# Substitutions in an antibody Fv designed against SinR

The target was the HTH-type transcriptional regulator SinR from Bacteroidota, or possibly one domain of it.

Target sequence: MLNFAFMDIKIKFGQKVKELRLEKGLSQEAFAHLAELDRTYISSIEKGDRNVSITVIEKIATALDIEITKLFEWKKE

Starting Fv, numbered sequentially along each chain: VH: QVQLVQSGAEVKKPGASVKVSCKAFGYTFTKYSIHWVRQAPGQGLEWVGWIPHSRGYTNYAQKFQGRVTMTRDTSISTAYMELSRLRSDDTAVYYCARDTSTPGAWDIWGQGTMVTVSS VL: DIQMTQSPSSVSASVGDRVTIACRASESIEDFFNWYQQRPGKAPQLLIYAASTLQSGVPSRFSGSGSGTDFTLTINSLQPEDFATYYCQQKYKLPLTFGGGTKLEIK

Here is the predicted structure of the unmutated complex.
Amino acid sequence: MLNFAFMDIKIKFGQKVKELRLEKGLSQEAFAHLAELDRTYISSIEKGDRNVSITVIEKIATALDIEITKLFEWKKE
Amino acid sequence: QVQLVQSGAEVKKPGASVKVSCKAFGYTFTKYSIHWVRQAPGQGLEWVGWIPHSRGYTNYAQKFQGRVTMTRDTSISTAYMELSRLRSDDTAVYYCARDTSTPGAWDIWGQGTMVTVSS
Amino acid sequence: DIQMTQSPSSVSASVGDRVTIACRASESIEDFFNWYQQRPGKAPQLLIYAASTLQSGVPSRFSGSGSGTDFTLTINSLQPEDFATYYCQQKYKLPLTFGGGTKLEIK
Repeated sequence: MLNFAFMDIKIKFGQKVKELRLEKGLSQEAFAHLAELDRTYISSIEKGDRNVSITVIEKIATALDIEITKLFEWKKE
Repeated sequence: QVQLVQSGAEVKKPGASVKVSCKAFGYTFTKYSIHWVRQAPGQGLEWVGWIPHSRGYTNYAQKFQGRVTMTRDTSISTAYMELSRLRSDDTAVYYCARDTSTPGAWDIWGQGTMVTVSS
Repeated sequence: DIQMTQSPSSVSASVGDRVTIACRASESIEDFFNWYQQRPGKAPQLLIYAASTLQSGVPSRFSGSGSGTDFTLTINSLQPEDFATYYCQQKYKLPLTFGGGTKLEIK
């Protein structure tokens, strides 16, 4: 078991969301607008503070204009 | 070599529609979003809206909502902007611009398409 | 909507001068802010993105600074080819908006 090497899944997801958002050149405000979510909720997701539903994941992928699977392509380094 | 080439100038009467094309060369069209901007003679730049490169929804400035439609045909690497119910204050040069994925700036612009609306 | 206010609306300067152009946003936009140059009869060209980062191929005499609401574009040692209109743009909030432009005239 590699328990000590792995971060919380919510933190990994939030970091990927932030990475992809910034890659698209989007502020949290613009991203929240496109996703039809509150900016504060976006901030909490990116910090790893939220356990998001499948519906919210779909909204995120649509707002980022990506396939949902891209949200789960996490680097090990 | 990377460029966006737009359709030629158009002269229209009030109430008509215009459809401007923007063909991409030298890059993978389906990787970048396209924005549309207009510039009335002697005036500044005004954002009309954008079309995402994949599954995202179009987004238009409120003043164009209901009159503008942005589409694309990926088989010919071409984006389109259609503006309906034209009026004289729609007279402008219309530009398409590529939005880079990093850092989200518009690095490549089409040459512009003059649309003249006159009675 | 976020209003972008540029000043001055025009400026005349000599080759070799230092010119500063200001842009103010009606609310904080962090650094989601770009500068464009438009030469007469041409499409705009990106100069600076993220408030201070020079686009590839832009001469080092151009620099940008600011964050939040107050931004500046500085051109050191003005050259004849810098005759153009300069536009600021915010990418913080939809709809995306531009400043009214600053026309730079070379004496």

Every effect reflects a model's assessment of a predicted interface, so structures and outcomes alike were computed rather than measured.

## Round 1: light F32L, K91V and L94A

Three light-chain side chains were shortened together. Light F32 in CDR-L1 had rested against target L26 and S27, while in CDR-L3 light K91 had grazed target G25 and S27, and light L94 had contacted target H33 and L34.

The variant was a far poorer predicted binder, and the starting Fv remained the working design. It could not be placed reliably on the target. Loss of nonpolar contact was a plausible cause, but no single substitution could be blamed.

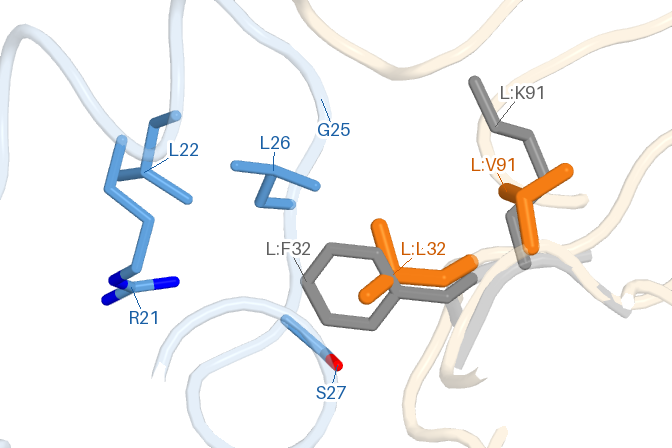
Light F32L and K91V, overlaid on the earlier design's pose near target R21, L22, G25, L26 and S27, with old side chains gray, new ones orange and target residues blue. Each close-up shows one of several predicted models, with close polar atoms joined by dashes; a bond that most other predictions lack is treated as absent in the text.

## Round 2: light Y92R

Light Y92 in CDR-L3 had lain against target S27 and E29, with its backbone hydrogen-bonded to target S27 and A30.

Arginine here gave a poorer predicted binder and was not kept. The resulting pose was too uncertain to assign contacts. Although a positive charge might seem suited to target E29, a flexible chain may have supported this patch less well than a flat ring.

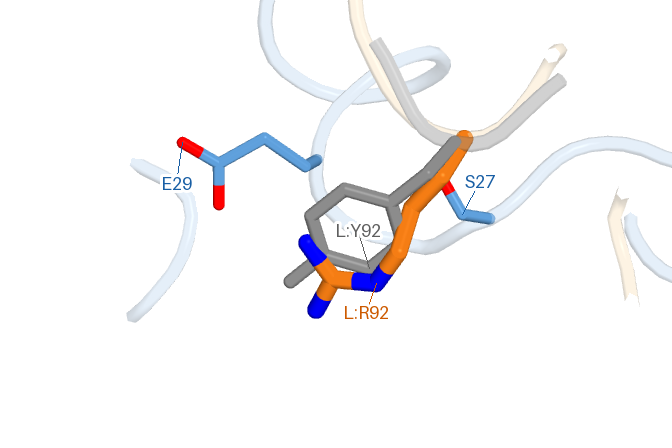
Light Y92R beside target S27 and E29.

## Round 3: light L94Y

The leucine at light 94 had touched H33 and L34 on a target helix.

With tyrosine, the Fv was a better predicted binder and became the working design. The ring kept both contacts and also reached target A30. Because these residues share one face of the helix, the broader side chain probably covered that surface more fully.

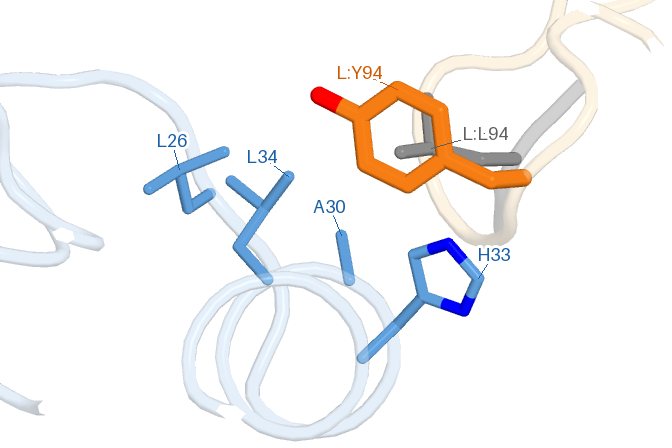
Light L94Y with target L26, A30, H33 and L34.

## Round 4: light Y92W

Tryptophan replaced light Y92, whose ring had covered target S27 and E29.

Predicted binding was about the same, and tyrosine was retained. Tryptophan reproduced both the packing and the backbone hydrogen bonds to target S27 and A30. Taken with light Y92R, this suggested that an aromatic ring mattered more than the tyrosine hydroxyl.

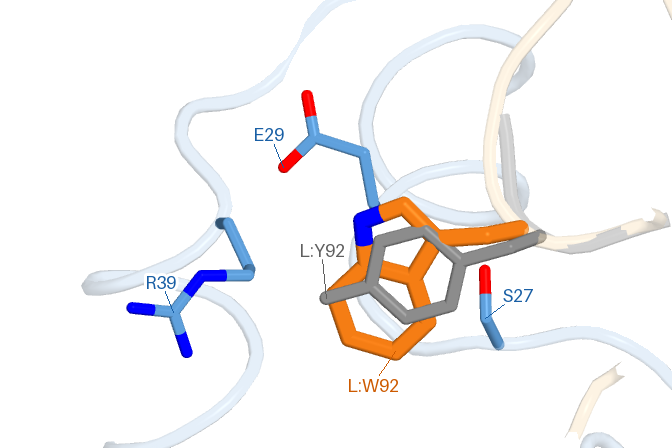
Light Y92W near target S27, E29 and R39.

## Round 5: heavy H53M, G56P and P103F

In CDR-H2, heavy H53 had pressed against target D65 and hydrogen-bonded to it, while heavy G56 had only brushed target T62. Heavy P103 in CDR-H3 had made marginal contact with target E23 and G25.

The combination was neither a better nor a poorer predicted binder and was set aside. Heavy M53 kept only the backbone hydrogen bond to target D65, heavy P56 had no persistent contact, and heavy F103 formed a main-chain hydrogen bond with target E23. Heavy R55 replaced heavy Y57 against target T62. Gains and losses may have cancelled.

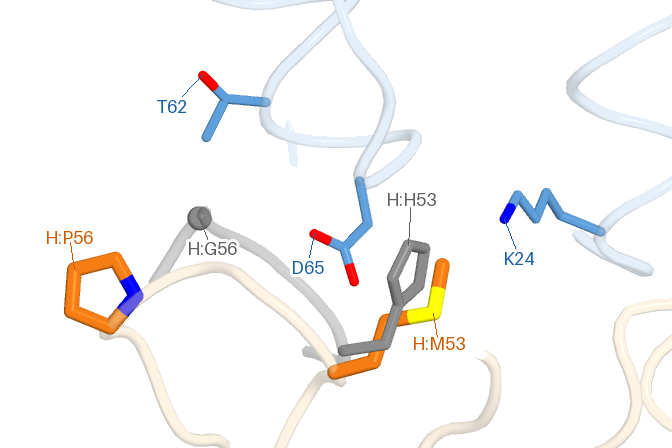
Heavy H53M and G56P with target K24, T62 and D65.

## Round 6: heavy S101N

Heavy S101 in CDR-H3 had been just within reach of target E23 and K24.

Asparagine yielded a comparable predicted binder, leaving the working design unchanged. It skimmed the same residues and target G25, while heavy S54 lost a hydrogen bond to target D65. The longer polar side chain apparently added little useful contact.

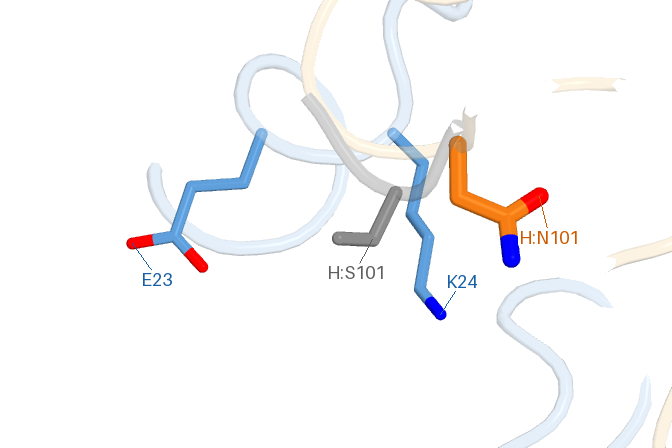
Heavy S101N beside target E23 and K24.

## Round 7: heavy W50L

The large ring of heavy W50 in CDR-H2 had leaned on target L34.

As a predicted binder, the leucine variant was about level with the working design, and it was not adopted. Leucine made no lasting contact with the target. The tryptophan contact therefore seemed dispensable, perhaps because light Y94 also covered target L34.

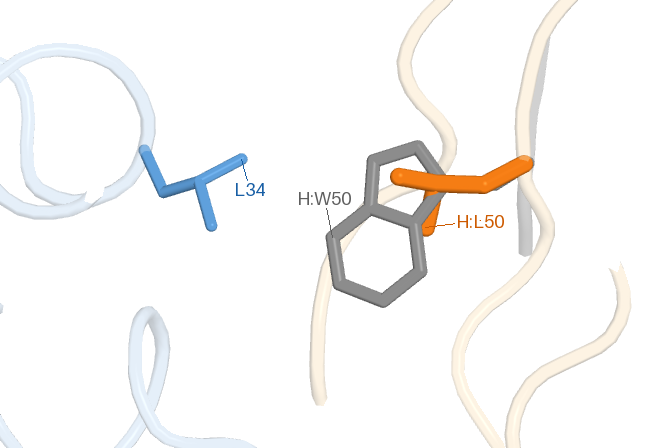
Heavy W50L near target L34.

## Round 8: heavy P52I

Heavy P52 in CDR-H2 had sat against D65 in a target loop.

Isoleucine made no appreciable difference to predicted binding, so proline stayed. The new residue met the same aspartate. Both side chains are nonpolar, and the exchange presumably offered nothing new to the polar groups nearby.

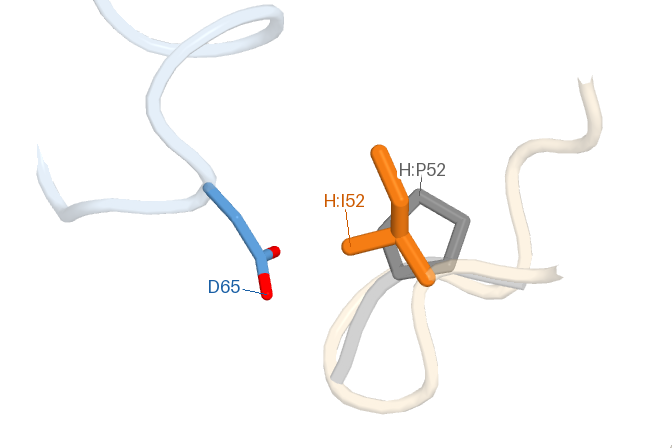
Heavy P52I beside target D65.

## Round 9: heavy S54Y

Heavy S54 in CDR-H2 had hydrogen-bonded to target D65 through both its backbone and its hydroxyl.

Tyrosine produced a better predicted binder and was carried forward alongside light L94Y. It preserved the backbone bond and lay along target D65, I66 and E67. Heavy R55 gained a salt bridge to target E58, as well as packing and a hydrogen bond with target T62, while heavy H53 stopped packing against target D65. Wider coverage of the loop, together with these neighboring adjustments, probably outweighed the lost serine bond.

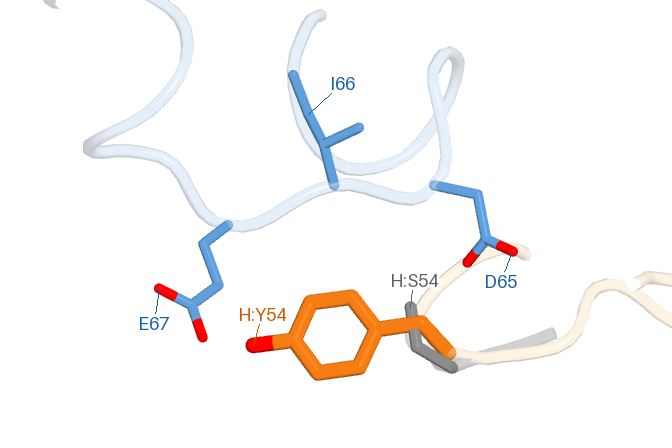
Heavy S54Y with target D65, I66 and E67.

## Round 10: heavy H53K, heavy G104E and light Y92K

Three charged residues were introduced. Heavy H53 had hydrogen-bonded to target D65, heavy G104 in CDR-H3 had lightly touched target E23, K24 and G25, and light Y92 had engaged target S27, E29 and A30.

The result was a much poorer predicted binder and was discarded. Heavy K53 still bonded to target D65, heavy E104 found no stable partner, and light K92 kept its predecessor's contacts while adding a salt bridge to target E29. Heavy N59 gained contact with target L34, but heavy R55 lost hydrogen bonds to target T62 and D65 and its packing against the latter. The substitutions could not be judged separately, though the new salt bridge was evidently not enough to rescue the set.

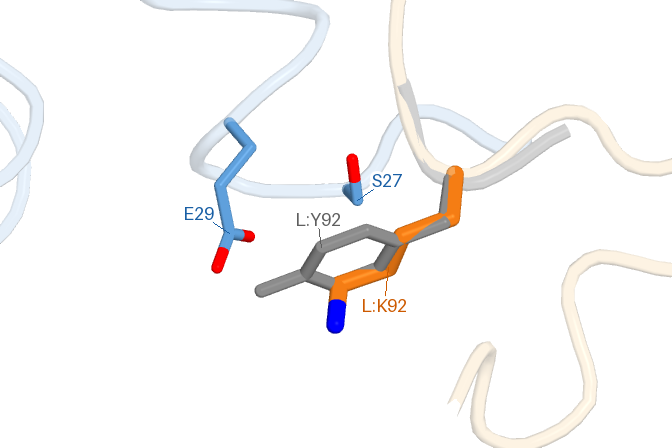
Light Y92K beside target S27 and E29.

## Round 11: heavy H53R

Heavy H53, which had bonded to target D65 through its backbone and side chain, was changed on its own.

Arginine made the Fv a far poorer predicted binder, and histidine was retained. The arginine formed a salt bridge with target D65 but brought its positive charge close to target K24. Heavy R55 also lost its salt bridge to target E58 and its hydrogen bond to target T62. Repulsion and disturbance of the neighboring residue likely cost more than the new pairing supplied, consistent with the tolerance of uncharged methionine in round 5.

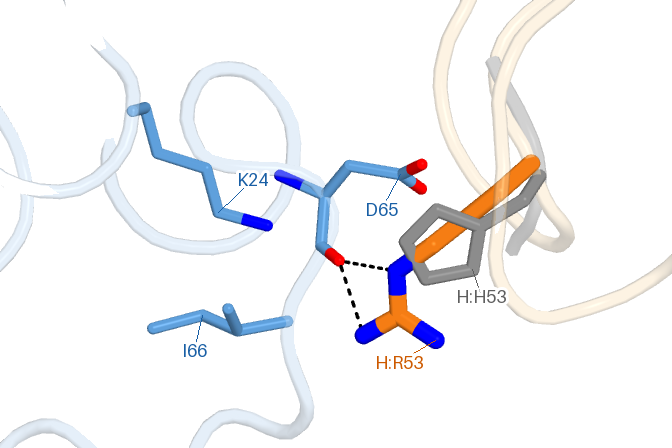
Heavy H53R with target K24, D65 and I66.

## Round 12: heavy Y54N

The ring of heavy Y54 had spanned target D65, I66 and E67.

A poorer predicted binder resulted from asparagine, so the working design kept tyrosine. Asparagine held on to target D65 but no longer covered I66 or E67, and heavy R55 lost its hydrogen bond to target T62. Like serine, it seemed too small to extend along the loop.

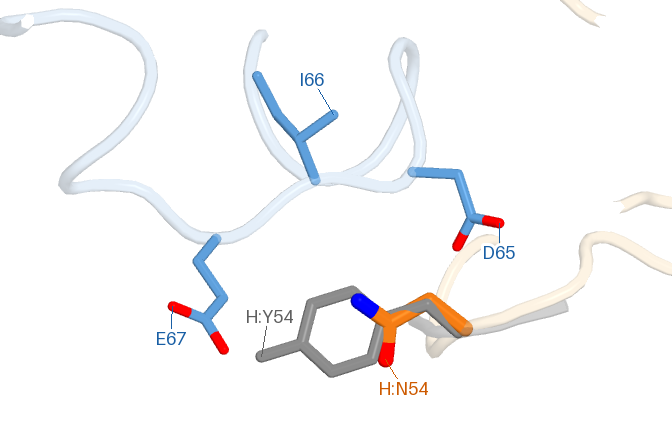
Heavy Y54N near target D65, I66 and E67.

## Round 13: heavy G104H

Lacking a side chain, heavy G104 had made only glancing contact with target E23, K24 and G25.

The histidine variant was a similar predicted binder and was not taken forward. Its ring settled against target K24 and G25. The contacts did not explain why this extra packing brought no benefit.

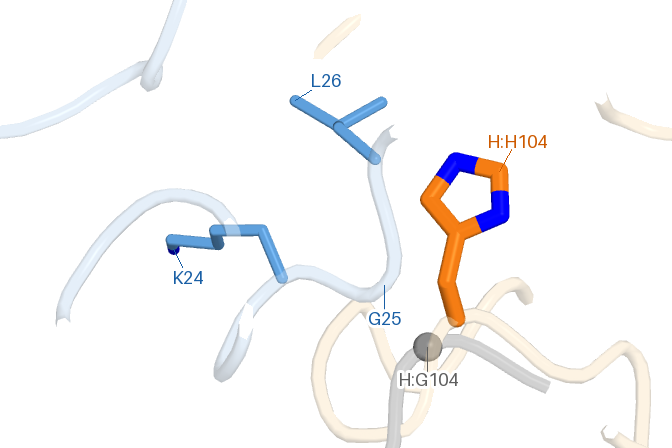
Heavy G104H with target K24, G25 and L26.

## Round 14: heavy P52R, heavy T102Q and light Y94F

Heavy P52 had abutted target D65, heavy T102 in CDR-H3 had scarcely reached target E23, and light Y94 had covered target A30, H33 and L34.

Together these substitutions gave a better predicted binder, which became the working design. Heavy R52 stayed against target D65 and hydrogen-bonded to the backbone of target A63 and L64. Heavy Q102 packed against target E23 and made a main-chain hydrogen bond with it, while light F94 preserved the tyrosine's contacts. Heavy H53 gained a hydrogen bond to target K24, and heavy R55 exchanged its contacts with target E58 and T62 for a salt bridge to target E67.

Target A63 and L64 end a helix, where exposed carbonyl groups can suit a donor such as arginine. That may have contributed, but none of the substitutions was tested alone.

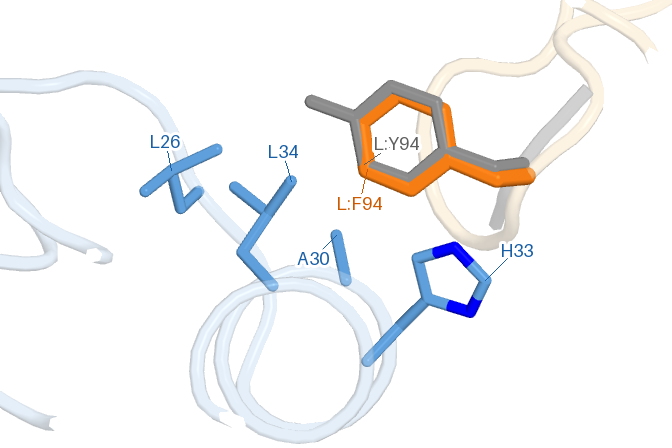
Light Y94F with target L26, A30, H33 and L34.

## Round 15: heavy H53F, heavy Y57I and light F32V

Heavy H53 had hydrogen-bonded to target K24 and, through its backbone, to target D65. Heavy Y57 had rested on target T62, and light F32 on target L26 and S27.

This variant was a far poorer predicted binder, and the working design stood. No dependable pose emerged. Removing a polar contact along with two aromatic surfaces may have undermined both chains' fit, although the individual effects were unresolved.

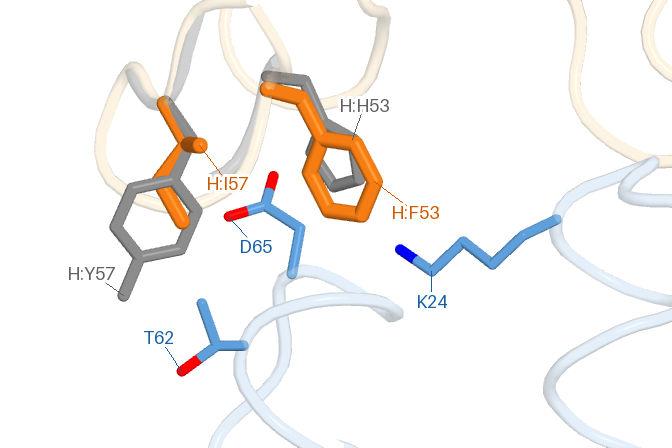
Heavy H53F and Y57I, overlaid on the earlier design's pose near target K24, T62 and D65.

## The resulting design

The best design came from round 14 and carried heavy P52R, S54Y and T102Q with light L94F. It was a far better predicted binder than the starting Fv, and its interface was modelled with confidence.

Final sequence: VH: QVQLVQSGAEVKKPGASVKVSCKAFGYTFTKYSIHWVRQAPGQGLEWVGWIRHYRGYTNYAQKFQGRVTMTRDTSISTAYMELSRLRSDDTAVYYCARDTSQPGAWDIWGQGTMVTVSS VL: DIQMTQSPSSVSASVGDRVTIACRASESIEDFFNWYQQRPGKAPQLLIYAASTLQSGVPSRFSGSGSGTDFTLTINSLQPEDFATYYCQQKYKFPLTFGGGTKLEIK

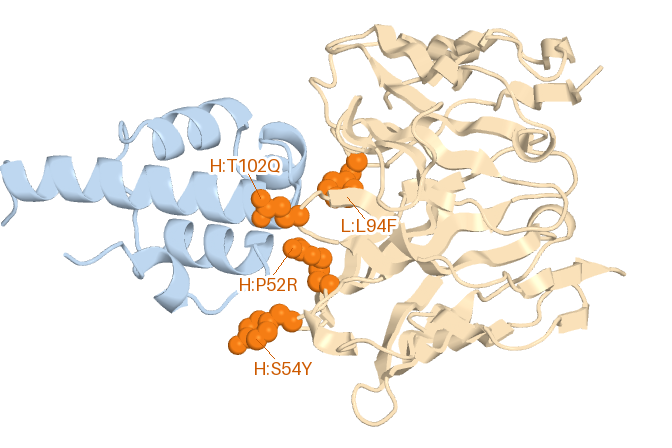
The whole final complex, with the target pale blue, the binder pale orange and side chains that differ from the start as orange spheres.

## What the predictions favored

The clearest preference was for aromatic side chains that covered several target residues: tyrosine at heavy 54 along the target D65–E67 loop, and tyrosine or phenylalanine at light 94 across target A30, H33 and L34. At light 92, tyrosine and tryptophan served about equally against target S27 and E29. Heavy R52 near the target's helix end and heavy Q102 at target E23 were favored as a set with light F94. Backbone hydrogen bonds from heavy 53 to 55 held target D65, and heavy 53 appeared best left as histidine or possibly methionine.

The predictions argued against arginine at heavy 53 or light 92, despite the acidic target residues nearby, and against small polar residues at heavy 54. They also suggested keeping light F32 against target L26 and S27, since both variants that shrank it were far poorer predicted binders, although each carried other substitutions.